# A nanobody against an enterococcal fibronectin type III-like domain

A lone phenylalanine stands out in this site, as its only aromatic residue and the only one supplied by a helix. Around it, strands and loops mix hydrophobic side chains with glutamates, lysines and an arginine. The target is a fibronectin type III-like domain-containing protein from Enterococcus, possibly just one domain of it, and the binder is a nanobody. Nothing here has been made or assayed, so all structures and binding effects are predictions.

Target: MSYTTFSMSPISIKEKGKNCLKVTTTVSNKGSRDGYEVVQLYIGAQYGRYIRPTKDLVAYKKVFVKSGDSVTVSFELTNKDFKYYDEEFNEIIDDGAYWIMVGNDSSQALTNKEEIEVRINE

Starting nanobody: QVQLVESGGGLVQAGGSLRLSCAASGIKIKHWNMAWYRQDPGKQRALVARIETDGDIEYDDSVKGRFTISRDNAKNTVHLQMNSLKPEDTAVYYCNARALLSDRDYWGQGTQVTVSS

Folding the sequences together gives this model.
């Protein structure tokens, strides 16, 4: 539990080379105490050929932020982060829209999201 | 099916202006890297301008300050405003779309721009 107040910037998503997305946010300590914030990255497929979770935690980072300061936090996603399994246990990726979401818990992340489209299949 | 259709080309005198449009179907352009390329006969297509999903824009040095790429997500169109046109800008202009996390891209059929001196 945090003893200070943090805010997060809207996320920025930028392609970095082949098959890599860099997801970035800035965490600002708006309170009067130094503290840690846990920054969590989720993905959510809007379509799936087979049963899968609607929102997956794929990464997190715990960062220390001094009172009045800001820290930039980045994550890298590759196509493996979008894989799940068909009914024959083959690894697959669905084409379609996905939410990329970042927050200090799964609920806050729903308010800090961007849509991307993945299209790798025929 | 992804389809890109260019329009707005034509014949214009040096110093004039043209506005190219690219109407997209089968994709939502706000989620794609969109670009304009141009090609002289017998040469490879060369980048003119690119607008990335996050809004970052890149121009070829030869067109900076004269050309502006923009997109209208509501109308699903990409534009290239071409000002201060030179005869060297004469080419076929192509719209390009490329998905994230993919090598796959798509091309329009092109529109001819001819700049007379």
């Amino acid at each position: 539990m945090s003893y200070t107040t943090f805010s997060m910037s809207p996320i920025s998503i930028k392609e970095k080379g082949k098959n890599c997305l860099k997801v970035t946010t800035t965490v600002s300590n708006k309170g009067s105490r130094d503290g840690y914030e846990v920054v969590q990255l989720y993905i959510g497929a809007q379509y799936g050929r087979y049963i899968r979770p609607t929102k997956d935690l794929v990464a997190y980072k715990k960062v220390f932020v001094k009172s009045g300061d800001s820290v930039t936090v980045s994550f890298e996603l590759t196509n493996k982060d979008f894989k799940y399994y068909d009914e024959e246990f083959n690894e697959i990726i669905d084409d379609g829209a996905y939410w990329i979401m970042v927050g200090n818990d799964s609920s806050q992340a729903l308010t800090n999201k961007e849509e991307i489209e993945v299209r790798i299949n025929e | 099916q992804v389809q890109l259709v260019e329009s707005g080309g034509g014949l214009v005198q040096a110093g004039g202006s043209l506005r190219l449009s690219c109407a997209a179907s089968g994709i939502k352009i706000k989620h794609w890297n969109m670009a304009w390329y141009r090609q002289d006969p017998g040469k490879q297509r060369a980048l003119v301008a690119r607008i990335e999903t996050d809004g970052d824009i890149e121009y070829d040095d030869s067109v900076k300050g004269r050309f502006t790429i923009s997109r209208d997500n509501a109308k699903n169109t990409v534009h290239l405003q071409m000002n201060s046109l030179k005869p060297e800008d004469t080419a076929v202009y192509y719209c390009n779309a490329r998905a994230l996390l993919s090598d796959r891209d798509y091309w329009g059929q092109g529109t001819q721009v001819t700049v007379s001196s």

Numbering runs sequentially along each chain, with no antibody scheme. In the starting model, the binder's CDR1 lies along target E115, E117 and R119, and its CDR2 residues E52, D54 and D56 form salt bridges with target K14. From CDR3, R98 pairs with target E15, while L100 and L101 reach a hydrophobic patch that includes target L21 and the phenylalanine, F82. Each mutant is made from the current lead and compared with it.

## 1. L101→Q and S102→L

Together, L101→Q and S102→L are predicted to impair binding severely. In the starting design, L101 rests against target N19, C20, L21 and F82, and S102 hydrogen-bonds to the backbone of target R119. The mutant cannot be placed reliably, so its contacts are unknown. An amide may suit the hydrophobic patch poorly, but either mutation could be responsible.

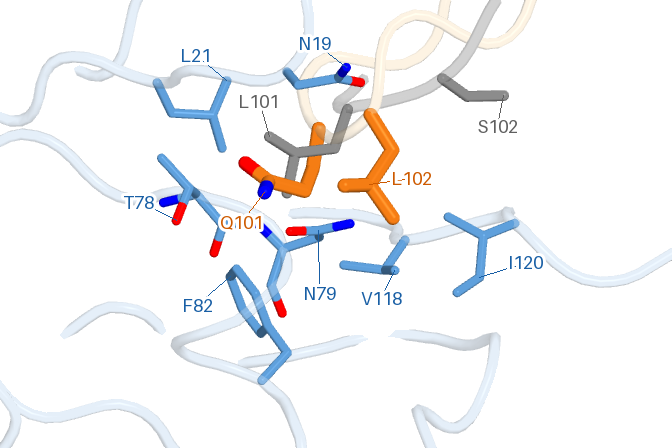
Binder L101→Q and S102→L near target N19, L21 and F82, with old side chains in gray, new ones in orange and target residues in blue. These views use one predicted model apiece and draw its polar contacts as dashes; the text follows the consensus of the predictions, so the two can differ.

## 2. H31→L and L101→G

With H31→L and L101→G, predicted binding is essentially unchanged. In CDR1, the leucine trades histidine's hydrogen bonds to target E115 for contact along E115, I116 and E117. The glycine gives up the hydrophobic patch but makes backbone hydrogen bonds to target E15 and N19. Binder D103 gains a salt bridge to target K18, while binder E52 loses its bridge to K14. Gains and losses may be cancelling, and the starting design stays.

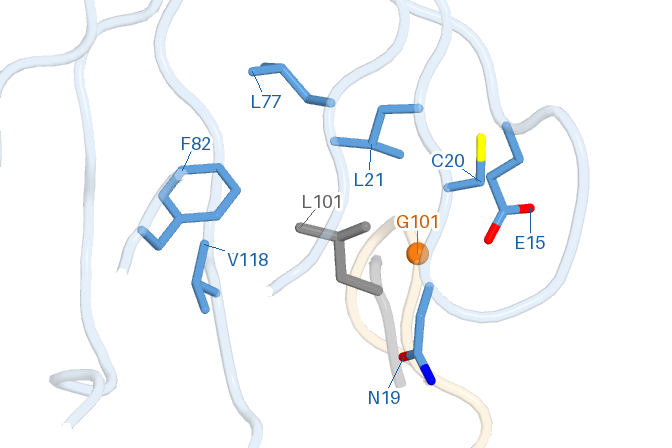
Binder L101→G with target E15, N19, L21 and F82.

## 3. H31→L

On its own, H31→L improves predicted binding and gives a new current lead. The leucine again lies across target E115, I116 and E117, and binder D103 now touches target K18. Covering the isoleucine and the aliphatic parts of the glutamates seems worth more than histidine's hydrogen bonds. By comparison, the glycine in the previous mutant probably cancelled this benefit.

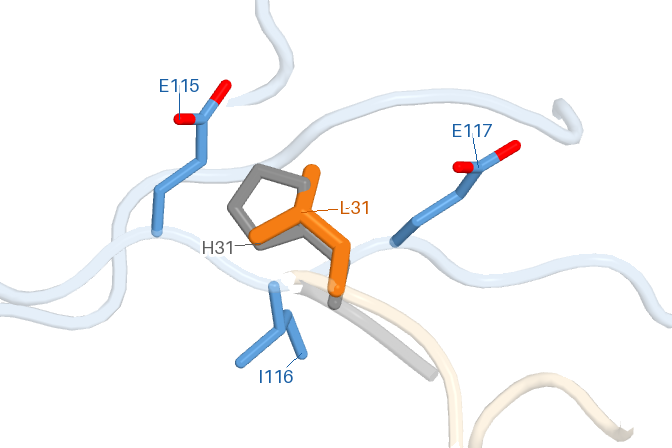
Binder H31→L beside target E115, I116 and E117.

## 4. D103→I

D103→I leaves predicted binding about where it was, and is not adopted. The aspartate in CDR3 leans against target K18, whereas the isoleucine finds no lasting partner. That contact apparently contributes little.

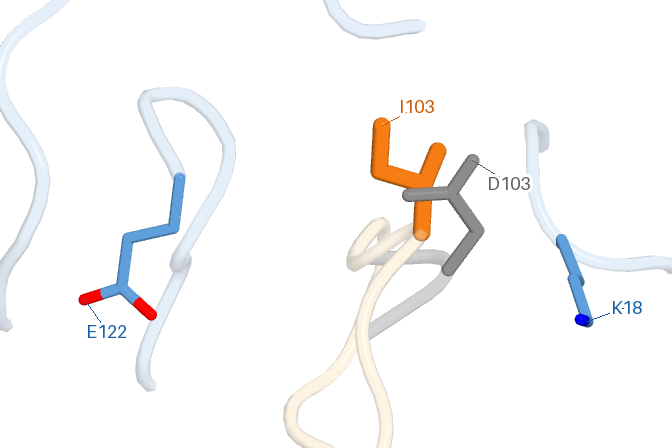
Binder D103→I with target K18 and E122.

## 5. R98→Y and L101→K

The mutant carrying R98→Y and L101→K ranks far lower, and no dependable binding mode emerges. Tyrosine cannot replace the salt bridge from R98 to target E15, and lysine brings a charge to the position facing target L21 and F82. Both are plausible costs, and this mutant cannot separate them.

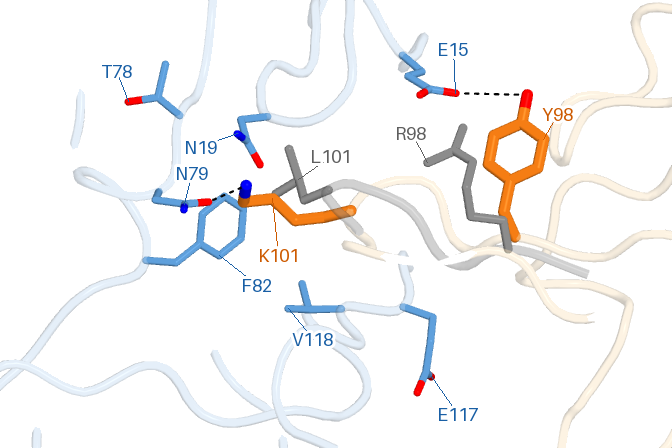
Binder R98→Y and L101→K with target E15, N19 and F82.

## 6. K28→R

K28→R is expected to help, and it joins L31 in the current lead. The lysine in CDR1 has no consistent partner, but the arginine forms a salt bridge with target E115. Since the charge is the same, the gain probably comes from the reach and hydrogen-bonding geometry of the guanidinium group.

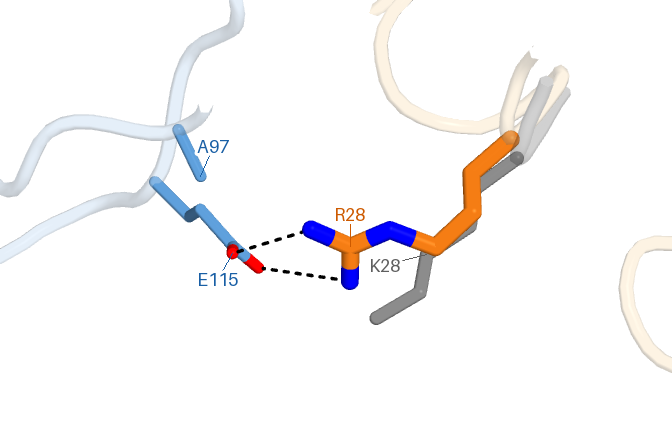
Binder K28→R with target A97 and E115.

## 7. L101→S and R104→W

The predicted effect of L101→S with R104→W is strongly negative. In the current lead, L101 contacts target N19, C20, L21, T78 and F82; the serine instead touches V118 and bonds to the backbone of E117. The tryptophan exchanges arginine's hydrogen bond to the backbone of target E122 for contact with I120, N121 and E122. Binder G26, W32 and N33 also lose hydrogen bonds, which suggests that these CDR3 mutations disturb the seating of CDR1.

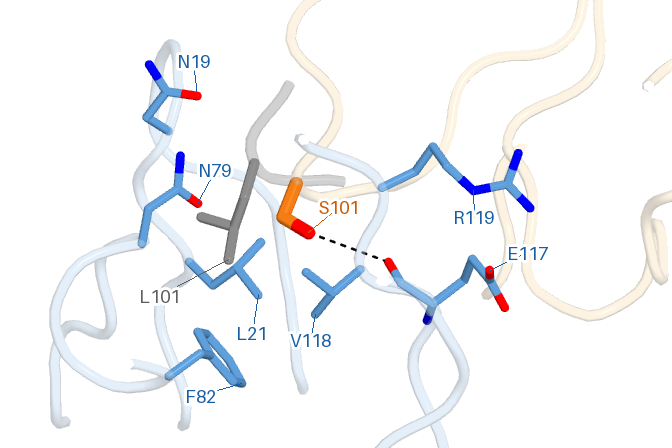
Binder L101→S among target L21, F82, E117 and V118.

## 8. W32→P

W32→P sharply reduces predicted binding. The tryptophan in CDR1 lies against target E117 and R119 and hydrogen-bonds to E117, and proline does neither. New contacts from binder I27, A99 and L100 do not compensate. Losing the broad indole is the likely cause, though proline may also distort the loop.

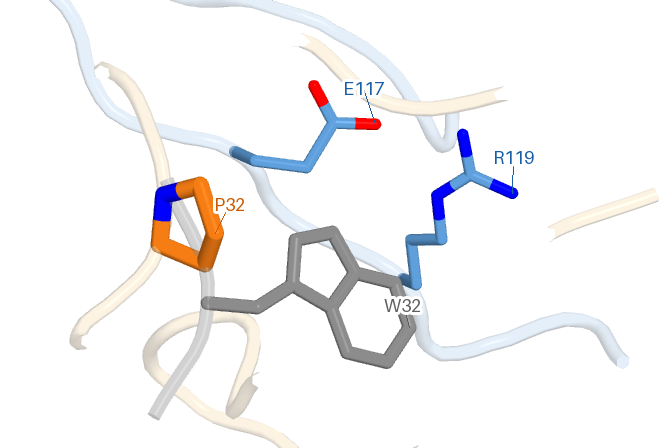
Binder W32→P with target E117 and R119.

## 9. L31→Y

L31→Y ranks lower than the current lead. The tyrosine hydrogen-bonds to target E115 but loses leucine's contact with I116. Binder R28 gains a salt bridge to target E117, while binder W32 no longer lies against that glutamate. As with histidine, a polar ring seems to fit here less well than a branched aliphatic chain.

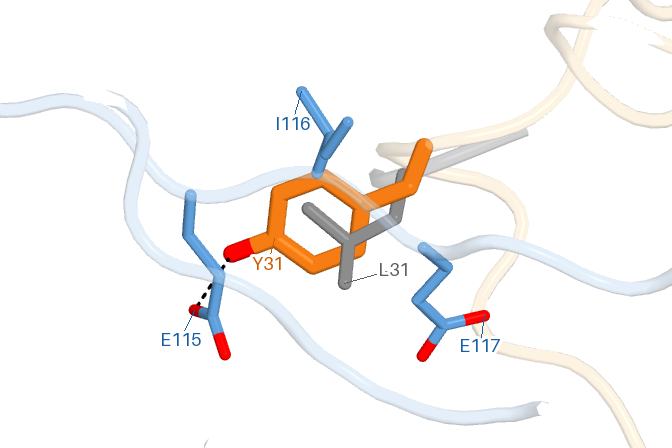
Binder L31→Y beside target E115, I116 and E117.

## 10. L31→D

Predicted binding falls steeply with L31→D. The aspartate loses contact with target I116 and sets a carboxylate close to both E115 and E117. Repulsion probably adds to the loss of nonpolar cover, and a new salt bridge from binder K30 to target E115 does not rescue it.

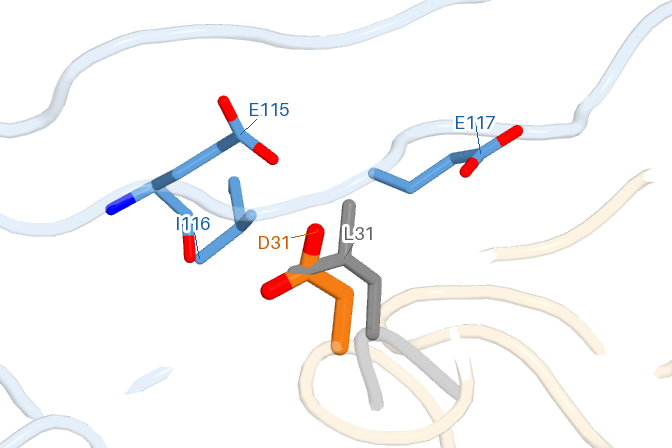
Binder L31→D against the target strand bearing E115, I116 and E117.

## 11. L31→A

L31→A is expected to hurt badly. The alanine still touches target E115, I116 and E117 and even adds a backbone hydrogen bond to E117. However, binder G26, W32 and N33 lose their hydrogen bonds to target R119, E117 and E15, respectively. Leucine's bulk may hold CDR1 at a spacing that suits its neighbours.

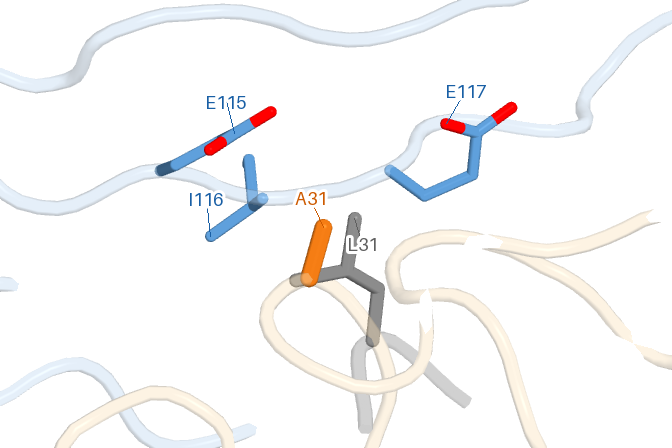
Binder L31→A with target E115, I116 and E117.

## 12. A99→L

For A99→L, the predicted effect is negative. This CDR3 alanine only grazes target E15, E117 and R119, and the leucine makes fuller contact with the last two. Meanwhile binder W32 loses its contact with target R119, so the larger side chain may be competing with the tryptophan for the same surface.

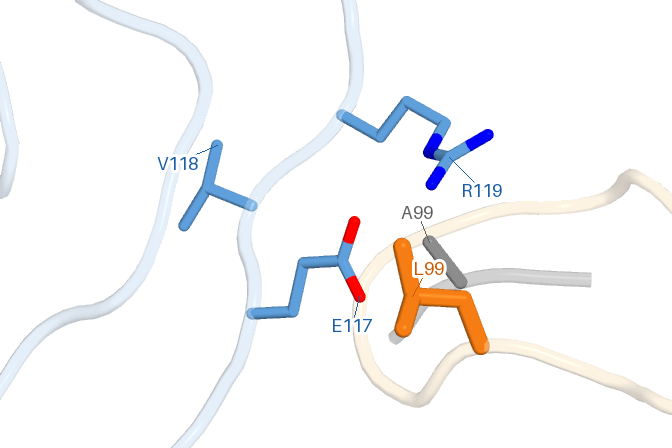
Binder A99→L near target E117, V118 and R119.

## 13. L100→E

L100→E is predicted to impair binding greatly. The leucine nestles among target E15, L21 and I116. The glutamate keeps only the L21 contact and brings its charge close to E15. Binder L101 and S102 gain hydrogen bonds, but these apparently cannot pay for an acid in a hydrophobic spot beside another acid.

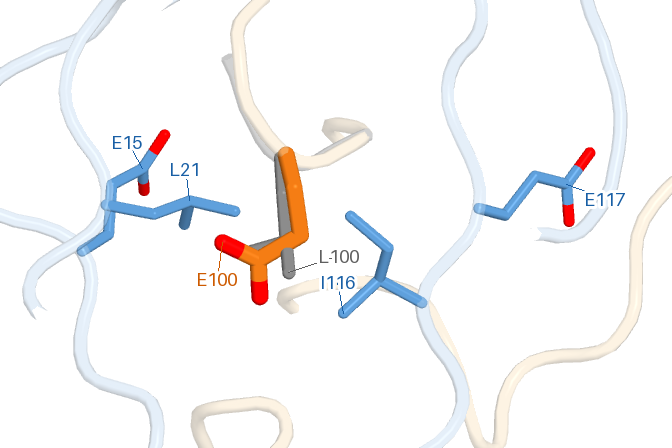
Binder L100→E among target E15, L21 and I116.

## 14. L31→Y and W32→Y

Combining L31→Y with W32→Y yields a mutant that ranks much lower. Y31 hydrogen-bonds to target E115 and this time retains I116. Y32 hydrogen-bonds to target E117 and R119 but lacks tryptophan's stacking against R119, and binder R28 loses its salt bridge to target E115. The drop exceeds that of L31→Y alone, suggesting that tyrosine is a poor substitute for W32, at least in this pairing.

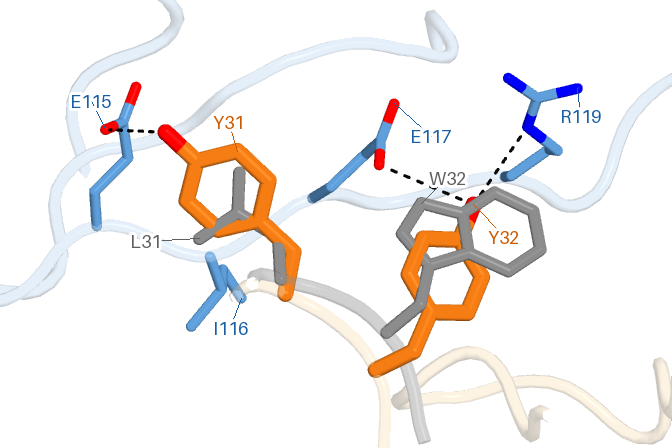
Binder L31→Y and W32→Y along target E115, I116, E117 and R119.

## 15. D54→T and R98→I

Predicted binding is reduced by D54→T with R98→I. The threonine in CDR2 merely brushes target I13 and K14, where the aspartate forms a salt bridge to K14. The isoleucine makes no stable contact, giving up arginine's bridge to target E15, though also its like-charge approach to K18. Lost charge pairing is a reasonable explanation, but the share of each mutation is unknown.

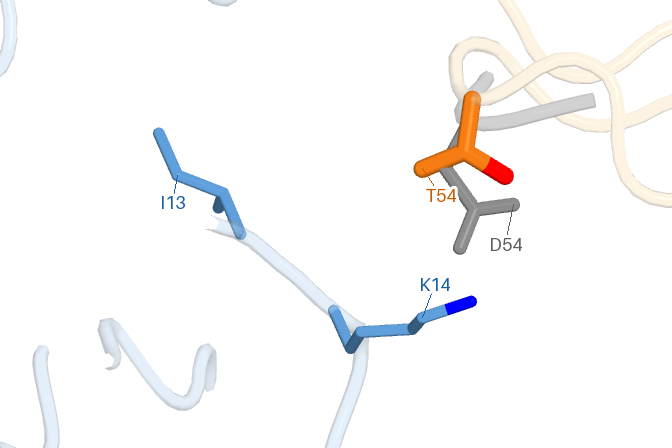
Binder D54→T with target I13 and K14.

## 16. R28→Y and R104→V

R28→Y plus R104→V is expected to hurt. The tyrosine abandons the salt bridge to target E115, and the valine touches target E122 without arginine's hydrogen bond to its backbone. Binder D103 gains a salt bridge to target K18, evidently not enough. The result fits the earlier benefit of R28, although the valine may contribute too.

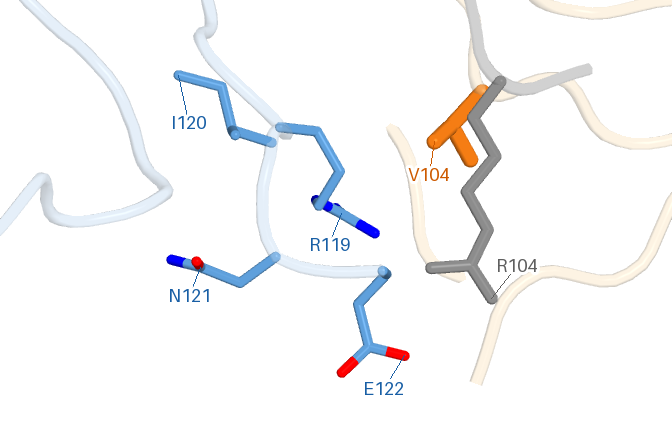
Binder R104→V with target R119, I120, N121 and E122.

## 17. L101→S

L101→S by itself ranks far lower. The serine leaves target L21 and F82, touches V118 and makes hydrogen bonds to N79 and the backbone of R119. Binder G26, W32 and N33 again lose their hydrogen bonds, so this disruption does not require R104→W. The leucine probably anchors CDR3, although the contacts do not fully explain why glycine seemed less costly than serine.

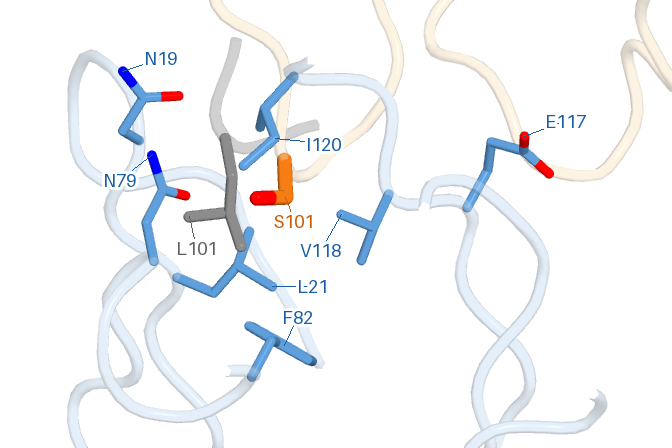
Binder L101→S with target L21, N79, F82 and V118.

## 18. I57→L and D103→R

With I57→L and D103→R, predicted binding is improved, and both are carried forward. Position 57 in CDR2 has no persistent target contact before or after, and the arginine drops aspartate's contact with target K18. Nearby, binder A99 meets target R119, and binder L100 and L101 gain backbone hydrogen bonds to target R119 and E15, respectively. Binder G26 and R104 lose their hydrogen bonds. CDR3 may be settling differently, but direct contacts do not explain the gain, and neither mutation can be credited alone.

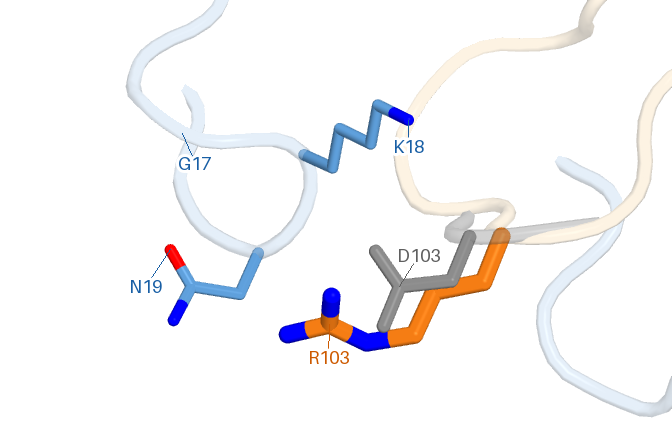
Binder D103→R near target G17, K18 and N19.

## The final design

The best design of the run carries K28→R, H31→L, I57→L and D103→R. It ranks far higher than the start, and its interface is predicted with confidence.

Final nanobody: QVQLVESGGGLVQAGGSLRLSCAASGIRIKLWNMAWYRQDPGKQRALVARIETDGDLEYDDSVKGRFTISRDNAKNTVHLQMNSLKPEDTAVYYCNARALLSRRDYWGQGTQVTVSS

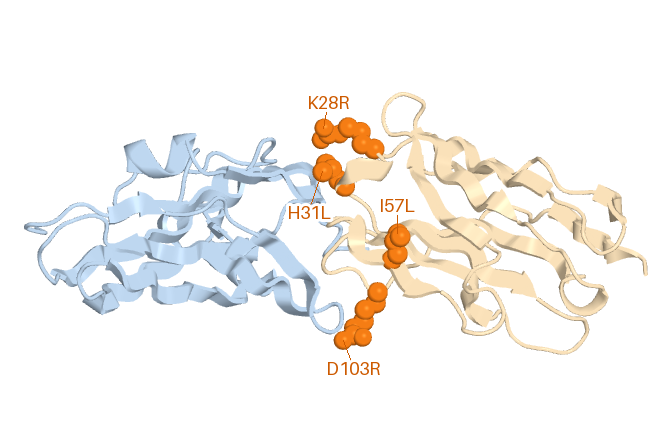
The final complex, with the target in pale blue, the binder in pale orange and the side chains that differ from the start as orange spheres.

## What this target wants

The predictions favor a hydrophobic core supplied by CDR3, with binder L100 against target L21 and I116, and binder L101 against target C20, L21, F82, V118 and I120. In CDR1 they favor leucine at 31, across target E115 to E117, and tryptophan at 32, against target E117 and R119.

Around that core, the models prefer complementary charges. Binder R28 pairs with target E115, binder R98 with target E15, and the CDR2 acids with target K14. Of these, only R28 is supported by a single mutation. Binder position 103 tolerates quite different side chains.

The predictions argue against acids at binder positions 31 and 100, a ring or a very small side chain at 31, proline at 32, extra bulk at 99 and polar side chains at 101. Throughout, an added hydrogen bond is seldom expected to repay the loss of a well-fitted nonpolar side chain.